Side-chain swaps in a minibinder for a DUF3782 protein

A lone tryptophan, set in a loop among helices and strands, marks our site on the DUF3782 domain-containing protein of Caldimicrobium thiodismutans. Every structure and binding outcome here is computed, not measured.

The target sequence is: MQRAKKSIRSKVALKEMLIRDLPELLKEDPLLKDYVASLFKENFADKRTTEEEIKALLEEIKNLRIESEKRWEEHSKRLEEHSQKLEELSQGNKILMEEILALRKRQDVQISALGARWGIKSEKTFRNAVKGLLEETFGVKVEHYETTDLEGEVFEGFPGKRVEIDLIIRNGELIVAEIKSSVSPGDVLLFEIKVKFFEKKEGRRVTRKIIISPMIDREAKSFCKSLGITFYTDVPDREEGL

The starting binder, with 63 residues and three helices, is: DDDDEDELYLAALVVAARRHLARNGDDDDDDDDEDLLRMALFIARIIMDIMDDDDLRRFLRRL

Structure prediction before any mutation:
Amino acid sequence: MQRAKKSIRSKVALKEMLIRDLPELLKEDPLLKDYVASLFKENFADKRTTEEEIKALLEEIKNLRIESEKRWEEHSKRLEEHSQKLEELSQGNKILMEEILALRKRQDVQISALGARWGIKSEKTFRNAVKGLLEETFGVKVEHYETTDLEGEVFEGFPGKRVEIDLIIRNGELIVAEIKSSVSPGDVLLFEIKVKFFEKKEGRRVTRKIIISPMIDREAKSFCKSLGITFYTDVPDREEGL
Amino acid sequence: DDDDEDELYLAALVVAARRHLARNGDDDDDDDDEDLLRMALFIARIIMDIMDDDDLRRFLRRL
Repeated sequence: MQRAKKSIRSKVALKEMLIRDLPELLKEDPLLKDYVASLFKENFADKRTTEEEIKALLEEIKNLRIESEKRWEEHSKRLEEHSQKLEELSQGNKILMEEILALRKRQDVQISALGARWGIKSEKTFRNAVKGLLEETFGVKVEHYETTDLEGEVFEGFPGKRVEIDLIIRNGELIVAEIKSSVSPGDVLLFEIKVKFFEKKEGRRVTRKIIISPMIDREAKSFCKSLGITFYTDVPDREEGL
Repeated sequence: DDDDEDELYLAALVVAARRHLARNGDDDDDDDDEDLLRMALFIARIIMDIMDDDDLRRFLRRL
């Protein structure tokens, strides 16, 4: 059966195809089903109005398909461009790039708790890698702030102790970060006290508070949430029930 | 879609993070390659959350 795309008979053939095939199309495409239901809900029209609504539905279906194909083509082009840029930067890491993508897919599967506790070397290596990436790749300023707690405001009863925090400074934001191999509820409370001490002493407002650790106690996570502290861990905690 | 672009950002960041990890962990080459990749992935996820889309897009363009 041959259809003329630009004639009135082509339109008649299209109507016949729609009537024949619409039930199956509605089964296969939930978006189309919802759209058709919406149009039907708005109209109780006579035969002529129904024919015009069918015409409008056919045009909307065509436009939806064209737009979906366009979006797919645009995404495919961007993926190719980004892949080419990645290869130019790191030709020696092609195999690592494939492993990274495979590892990302496995991240939804529970990964071994091997990294749940860092040694002191791993903590320093991790901190320096984060600092280097932020500074060298993104031009973000990273500072190690040190001061003395002369009056014992941070360490109650122990005046003269040193207070150290890491600062990430970007785009008008002041981010305070704490990187530790493990985090207890007490560590979270101490971190909050250090931040408050810093804000008071320097007259600067911290915009984000971040704790980074492969092992964060459940109660410590609860304290972070209550204090507005964002935390990052490399192993999902099944106890969160998330 | 945006999820595909995020995977490219993640992959690029993991490569960069691994480079920095290797540079700073020179005297402890006993580390498992899988452990290094796990740390690199962890760093990349943190950076993706800290940096906005414009920063990440700019990073990818300079690659």

Swaps always belong to the binder, and residues numbered above 63 always belong to the target. Each candidate is built on the running best, initially the starting design.

Is binding lower or higher after A12W and R38Y? A12 in helix 1 has no steady target contact, while R38 in helix 2 forms a salt bridge with target D234.

Prediction: Lower, so the starting design stays. W12 only grazes L89 and N93, and Y38 rests against L103. Losing the charge pair may cost more than these contacts repay, though neither swap is tested alone.

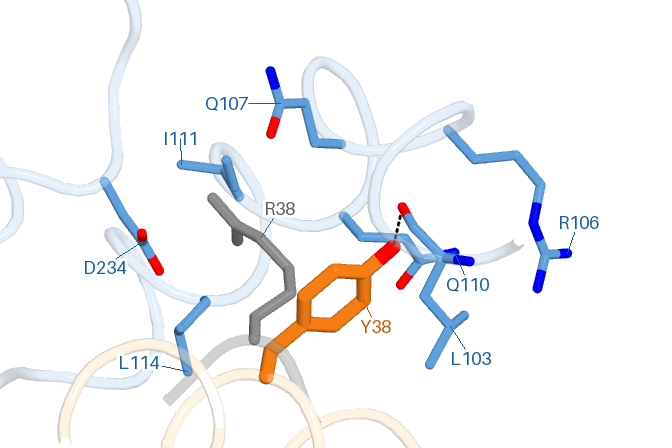
R38Y is shown with the old side chain gray, the new one orange, and target residues including L103 and D234 blue. Each close-up shows one of several predicted models, with close polar atoms joined by dashes; the text follows the consensus of the predictions, so the two can differ.

Would D28N and I43L strengthen the grip? Loop residue D28 brushes target K121, and I43 in helix 2 sits against F126 and V130.

Prediction: No, binding stays roughly where it was, and neither swap is kept. N28 has no steady partner, while L43 adds A129 and L133. Leucine probably substitutes adequately because it matches isoleucine in size and hydrophobicity.

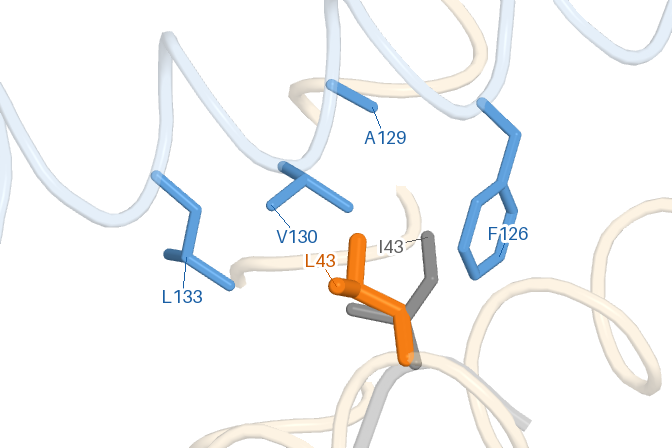
I43L is shown with target F126, A129, V130 and L133.

Does binding rise after A11M, L13F, L37I and R61I? In helix 1, A11 has no steady contact and L13 leans on target F138. L37 in helix 2 grazes E99 and L103, and R61 in helix 3 grazes K85.

Prediction: No, it falls sharply, and the candidate is dropped. The complex cannot be modelled reliably, leaving no contacts to interpret. Crowding by the larger residues at 11 and 13 is one possibility.

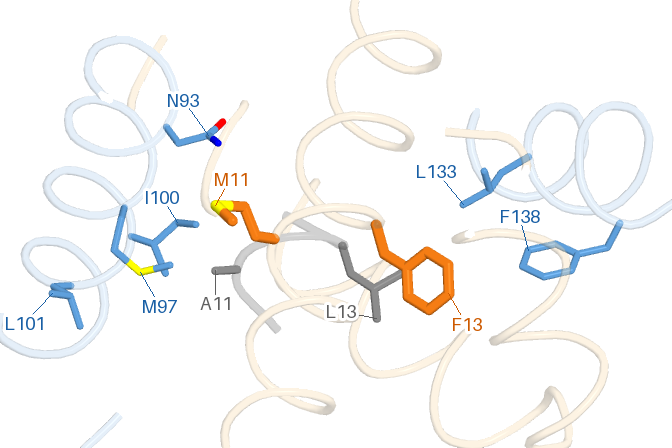
A11M and L13F are shown with target N93, M97, L133 and F138.

What do R18M and L63A mean for binding? R18 in helix 1 has no steady target partner, and the terminal L63 touches target L89.

Prediction: Essentially unaltered binding, so neither is kept. Neither new side chain holds a contact, which suggests that the terminal leucine contributes little.

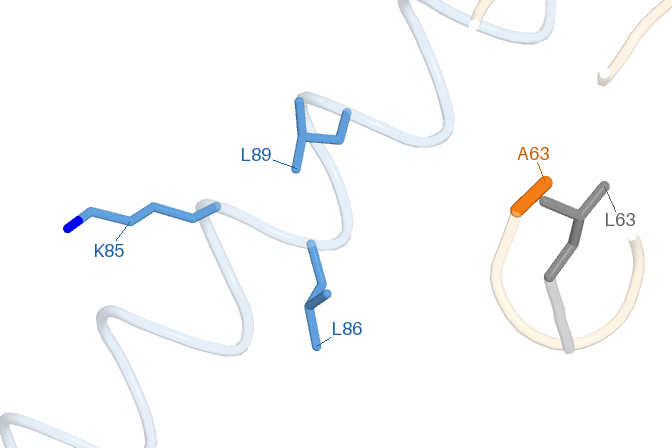
L63A is shown with target K85, L86 and L89.

Is complex formation favoured or disfavoured by I43W, R45M and D55A? In helix 2, I43 meets target F126 and V130, while R45 has no steady contact. D55 in helix 3 touches F138 and pairs with R170.

Prediction: Strongly disfavoured, and the starting design stays. No dependable arrangement emerges. Tryptophan may be too bulky for a space that accepts isoleucine or leucine, although removing the D55 salt bridge could also matter.

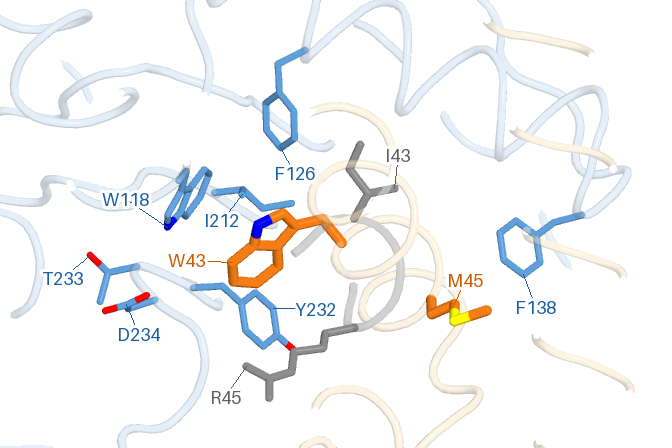
I43W and R45M are shown with target W118, F126, F138 and Y232.

Is binding lower or higher after N24F, D49G and D52P? N24 in helix 1 touches target N128. D49 in helix 2 forms a salt bridge with R208 and a hydrogen bond with Y232, and loop residue D52 pairs with R170.

Prediction: Higher, and all three enter the running best. F24 covers N128 and A129, the G49 backbone hydrogen-bonds to R208, and P52 rests on R170. Elsewhere, binder D32 gains a salt bridge with R117, and M39 reaches L114. Broader packing and a proline-stiffened loop may outweigh the lost charge pairs.

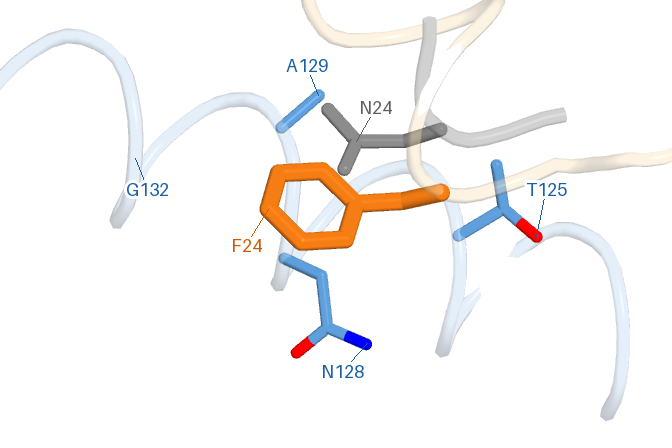
N24F is shown with target T125, N128, A129 and G132.

Would L8I, L10Y and L21M, all in helix 1, strengthen the grip? L8 lies against target L86 and L89, L10 brushes I100, and L21 touches A129.

Prediction: No, the grip weakens, and the swaps are dropped. I8 loses steady contact, Y10 reaches L103, and M21 moves to T125. Helix 2 also loses packing against E99 and A113. The leucines may simply fit these helical surfaces better.

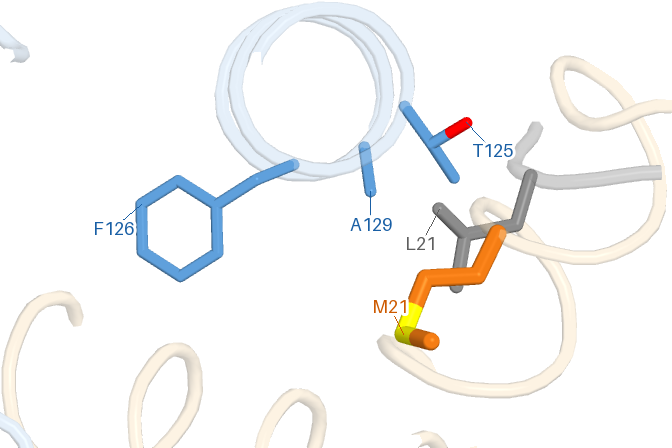
L21M is shown with target T125, F126 and A129.

Does binding rise after E7A, L13R and I46M? In helix 1, E7 grazes target N93 and L13 meets F138. I46 in helix 2 nestles against F126, I212 and Y232.

Prediction: No, it falls steeply, and the running best stands. The binder cannot be placed with confidence. Pushing arginine's charge into a hydrophobic contact is a plausible cause. Both candidates altering L13 fare very poorly, though neither isolates it.

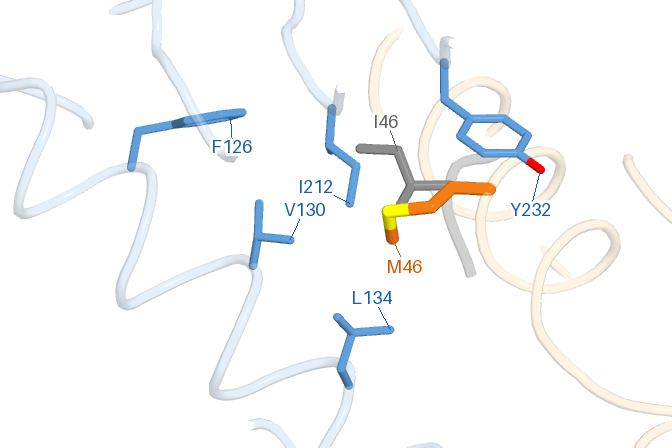
I46M is shown with target F126, V130, I212 and Y232.

What do E7Q and D31L mean for binding? E7 lightly touches target N93, and loop residue D31 has no steady partner.

Prediction: Enhanced binding, and both are carried forward. Q7 brushes M97, while L31 brushes R117 and S122. Such faint contacts do not explain the gain.

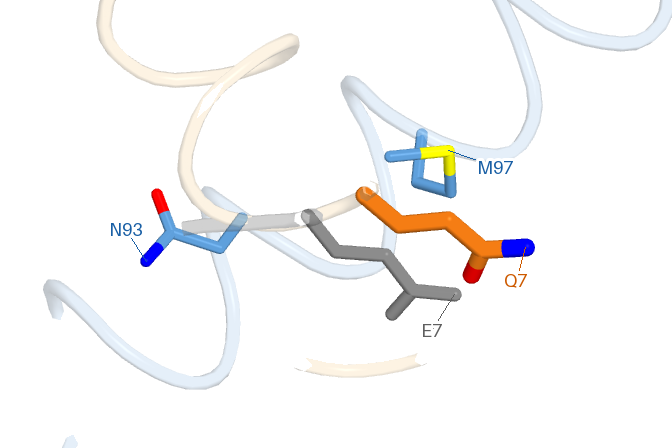
E7Q is shown with target N93 and M97.

Is complex formation favoured or disfavoured by H20Q, G25A, F42L and I46V? H20 in helix 1 lies against target A129, G132 and L133, and loop residue G25 grazes T125. In helix 2, F42 and I46 share F126, I212 and Y232, with F42 also reaching W118, the site's tryptophan, and D234, among others.

Prediction: Favoured, giving a new running best. Q20 keeps its neighbours and adds a hydrogen bond to E136, and A25 still grazes T125. L42 retains the aromatic partners, while V46 keeps I212 and Y232. Binder D29 gains a hydrogen bond to T125, and R38 pairs with D234 again. Smaller side chains may let helix 2 settle more comfortably, but the credit belongs to the set.

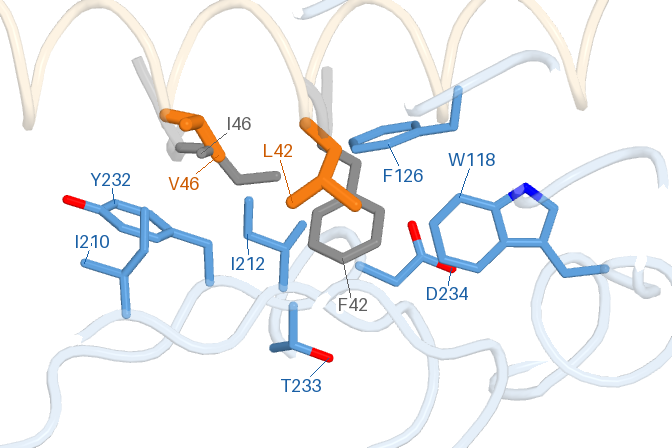
F42L and I46V are shown with target W118, F126, I212 and Y232.

Is binding lower or higher after D29S, V46M and L56Y? Loop residue D29 hydrogen-bonds to target T125, V46 touches I212 and Y232, and L56 in helix 3 rests on F138.

Prediction: Lower, so none is kept. M46 adds V130 and I210, but S29 and Y56 lose steady contact, the binder shifts, and its D32 parts from R117. Those losses probably outweigh the extra packing.

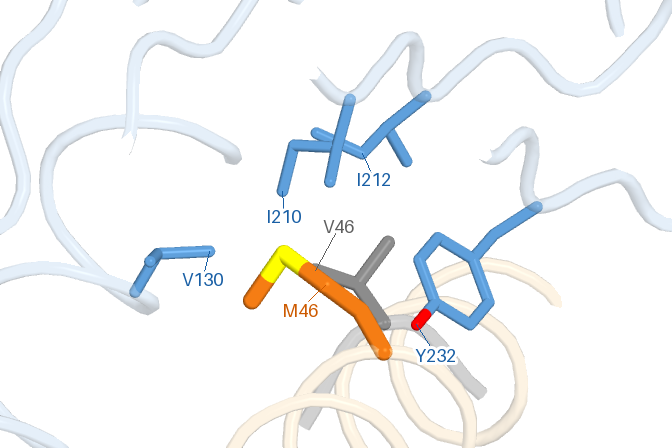
V46M is shown with target V130, I210, I212 and Y232.

Would A11V and L63Q strengthen the grip? A11 now sits against target N93, and L63 has a backbone hydrogen bond to K85.

Prediction: No, binding stays about level, and the running best is unchanged. V11 still meets N93, Q63 has no steady contact, and binder D26 pairs with K121. Position 11 seems to have room for a modest enlargement.

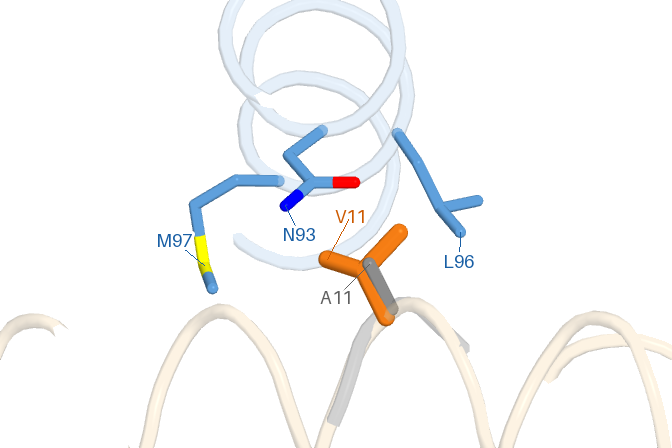
A11V is shown with target N93, L96 and M97.

Does binding rise after Q7Y and F59D? Q7 now makes a backbone hydrogen bond to target N93, and F59 in helix 3 covers T137 and F138.

Prediction: No, it falls, and both are dropped. Y7 only skims M97, while D59 keeps F138 but loses T137. A carboxylate is probably a poor replacement for an aromatic ring here, and the lost hydrogen bond may contribute.

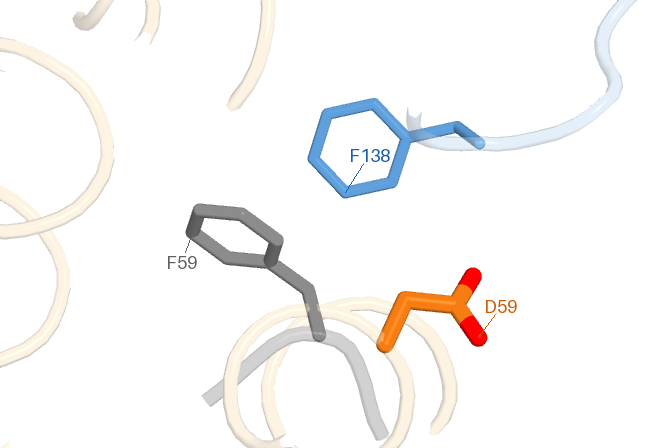
F59D is shown with target F138, the old binder overlaid on the new pose.

What do L41Y and V46L, both in helix 2, mean for binding? L41 touches target I100, and V46 meets I212 and Y232.

Prediction: Essentially unaltered binding, so neither is adopted. Y41 stays on I100, and L46 adds V130 and I210, while backbone hydrogen bonds from binder I50 and L63 disappear. Gains and losses may cancel. Leucine reaches the same partners as methionine, so those partners alone cannot explain the V46M candidate's decline.

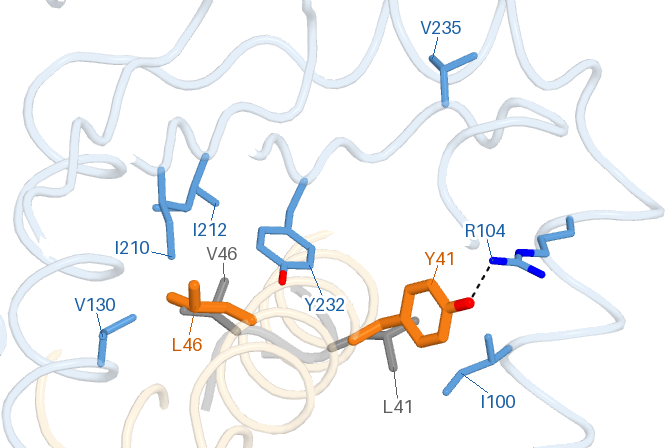
V46L and L41Y are shown with target I100, V130, I210, I212 and Y232.

Is complex formation favoured or disfavoured by D29E, I43L, G49W and D55W? D29 hydrogen-bonds to target T125, I43 meets F126 and V130, the G49 backbone bonds to R208, and D55 now just grazes F138 and R170.

Prediction: Disfavoured, and the running best stands. E29 adds K121 and S122, L43 adds A129, W49 spreads over I175, R208, I210, T230 and Y232, and W55 leans on F138. However, binder I50, M51 and P52 lose their packing on I175, V140 and R170, respectively. The bulky tryptophans may displace that stretch.

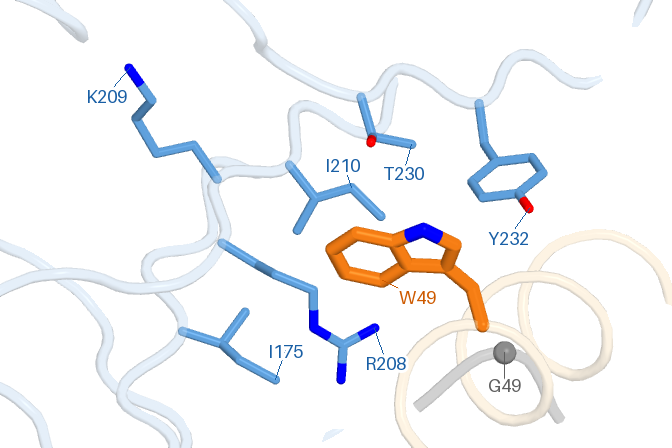
G49W is shown with target I175, R208, I210, T230 and Y232.

Is binding lower or higher after R23I, R45Q and L60N? R23 in helix 1 forms a salt bridge with target E136, R45 now hydrogen-bonds to the T233 backbone, and L60 in helix 3 brushes L89.

Prediction: Lower, so all are dropped. I23 and N60 have no steady partners, and Q45 only grazes Y232 and T233. Losing the arginines' long polar reach is a likely cause.

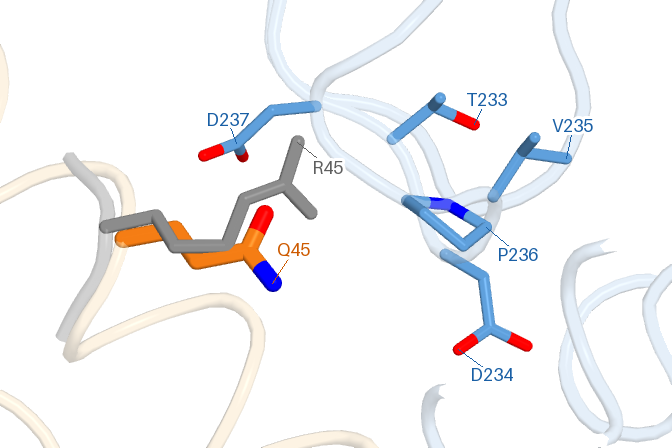
R45Q is shown with target T233, D234 and their neighbours.

Would D29E, G49D and L63Q strengthen the grip? D29 hydrogen-bonds to target T125, while G49 and L63 make backbone hydrogen bonds to R208 and K85, respectively.

Prediction: No, binding stays much the same, and none is kept. E29 holds T125 and adds K121 and S122, D49 regains its R208 salt bridge and Y232 hydrogen bond, and Q63 skims K85 and L89. Binder D32 and I50 lose polar contacts, perhaps offsetting the gains. Glycine therefore seems dispensable at 49.

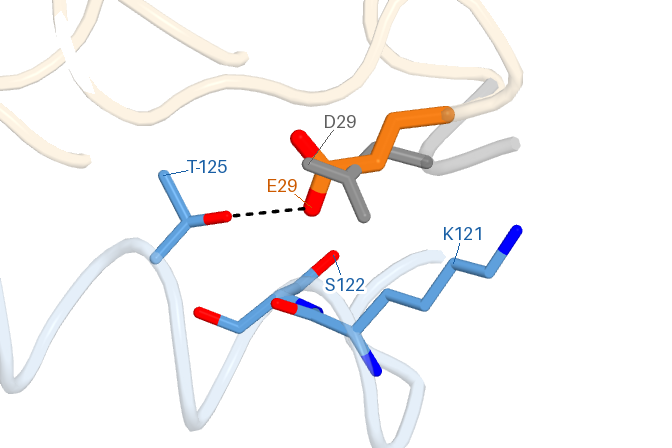
D29E is shown with target K121, S122 and T125.

The best design overall carries E7Q, H20Q, N24F, G25A, D31L, F42L, I46V, D49G and D52P. It is predicted to bind far better than the start, with a confidently modelled interface.

Its sequence is: DDDDEDQLYLAALVVAARRQLARFADDDDDLDDEDLLRMALLIARVIMGIMPDDDLRRFLRRL

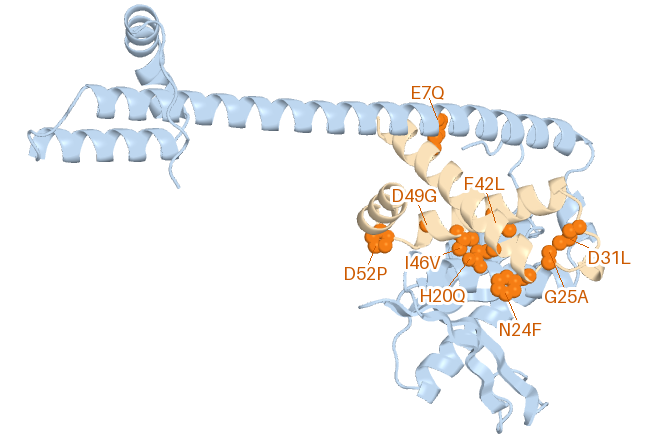
The whole final complex is shown with the target pale blue, the binder pale orange, and side chains that differ from the start as orange spheres.

So what does this target want? The predictions favour moderately sized hydrophobic side chains along binder helix 2, where M39, L42, I43 and V46 cover the patch formed by target W118, F126, V130, I212 and Y232. They also favour a nonpolar surround for target F138, supplied by binder L13, I47, M51, L56 and F59, and an aromatic F24 over N128 and A129. Around these patches, the favoured design offers complementary polar groups: Q20 and R23 for E136, R38 for D234, R45 for the T233 backbone, and acidic residues for R117, K121 and T125.

Because the swaps come in groups, lessons about single positions remain inferences. Still, the predictions argue against charge at 13 or 59, larger rings at 13 or 56, tryptophan at 43 or 49, and removing the interface arginines. Position 63 appears tolerant. Above all, they favour side chains that fit without costing their neighbours a contact.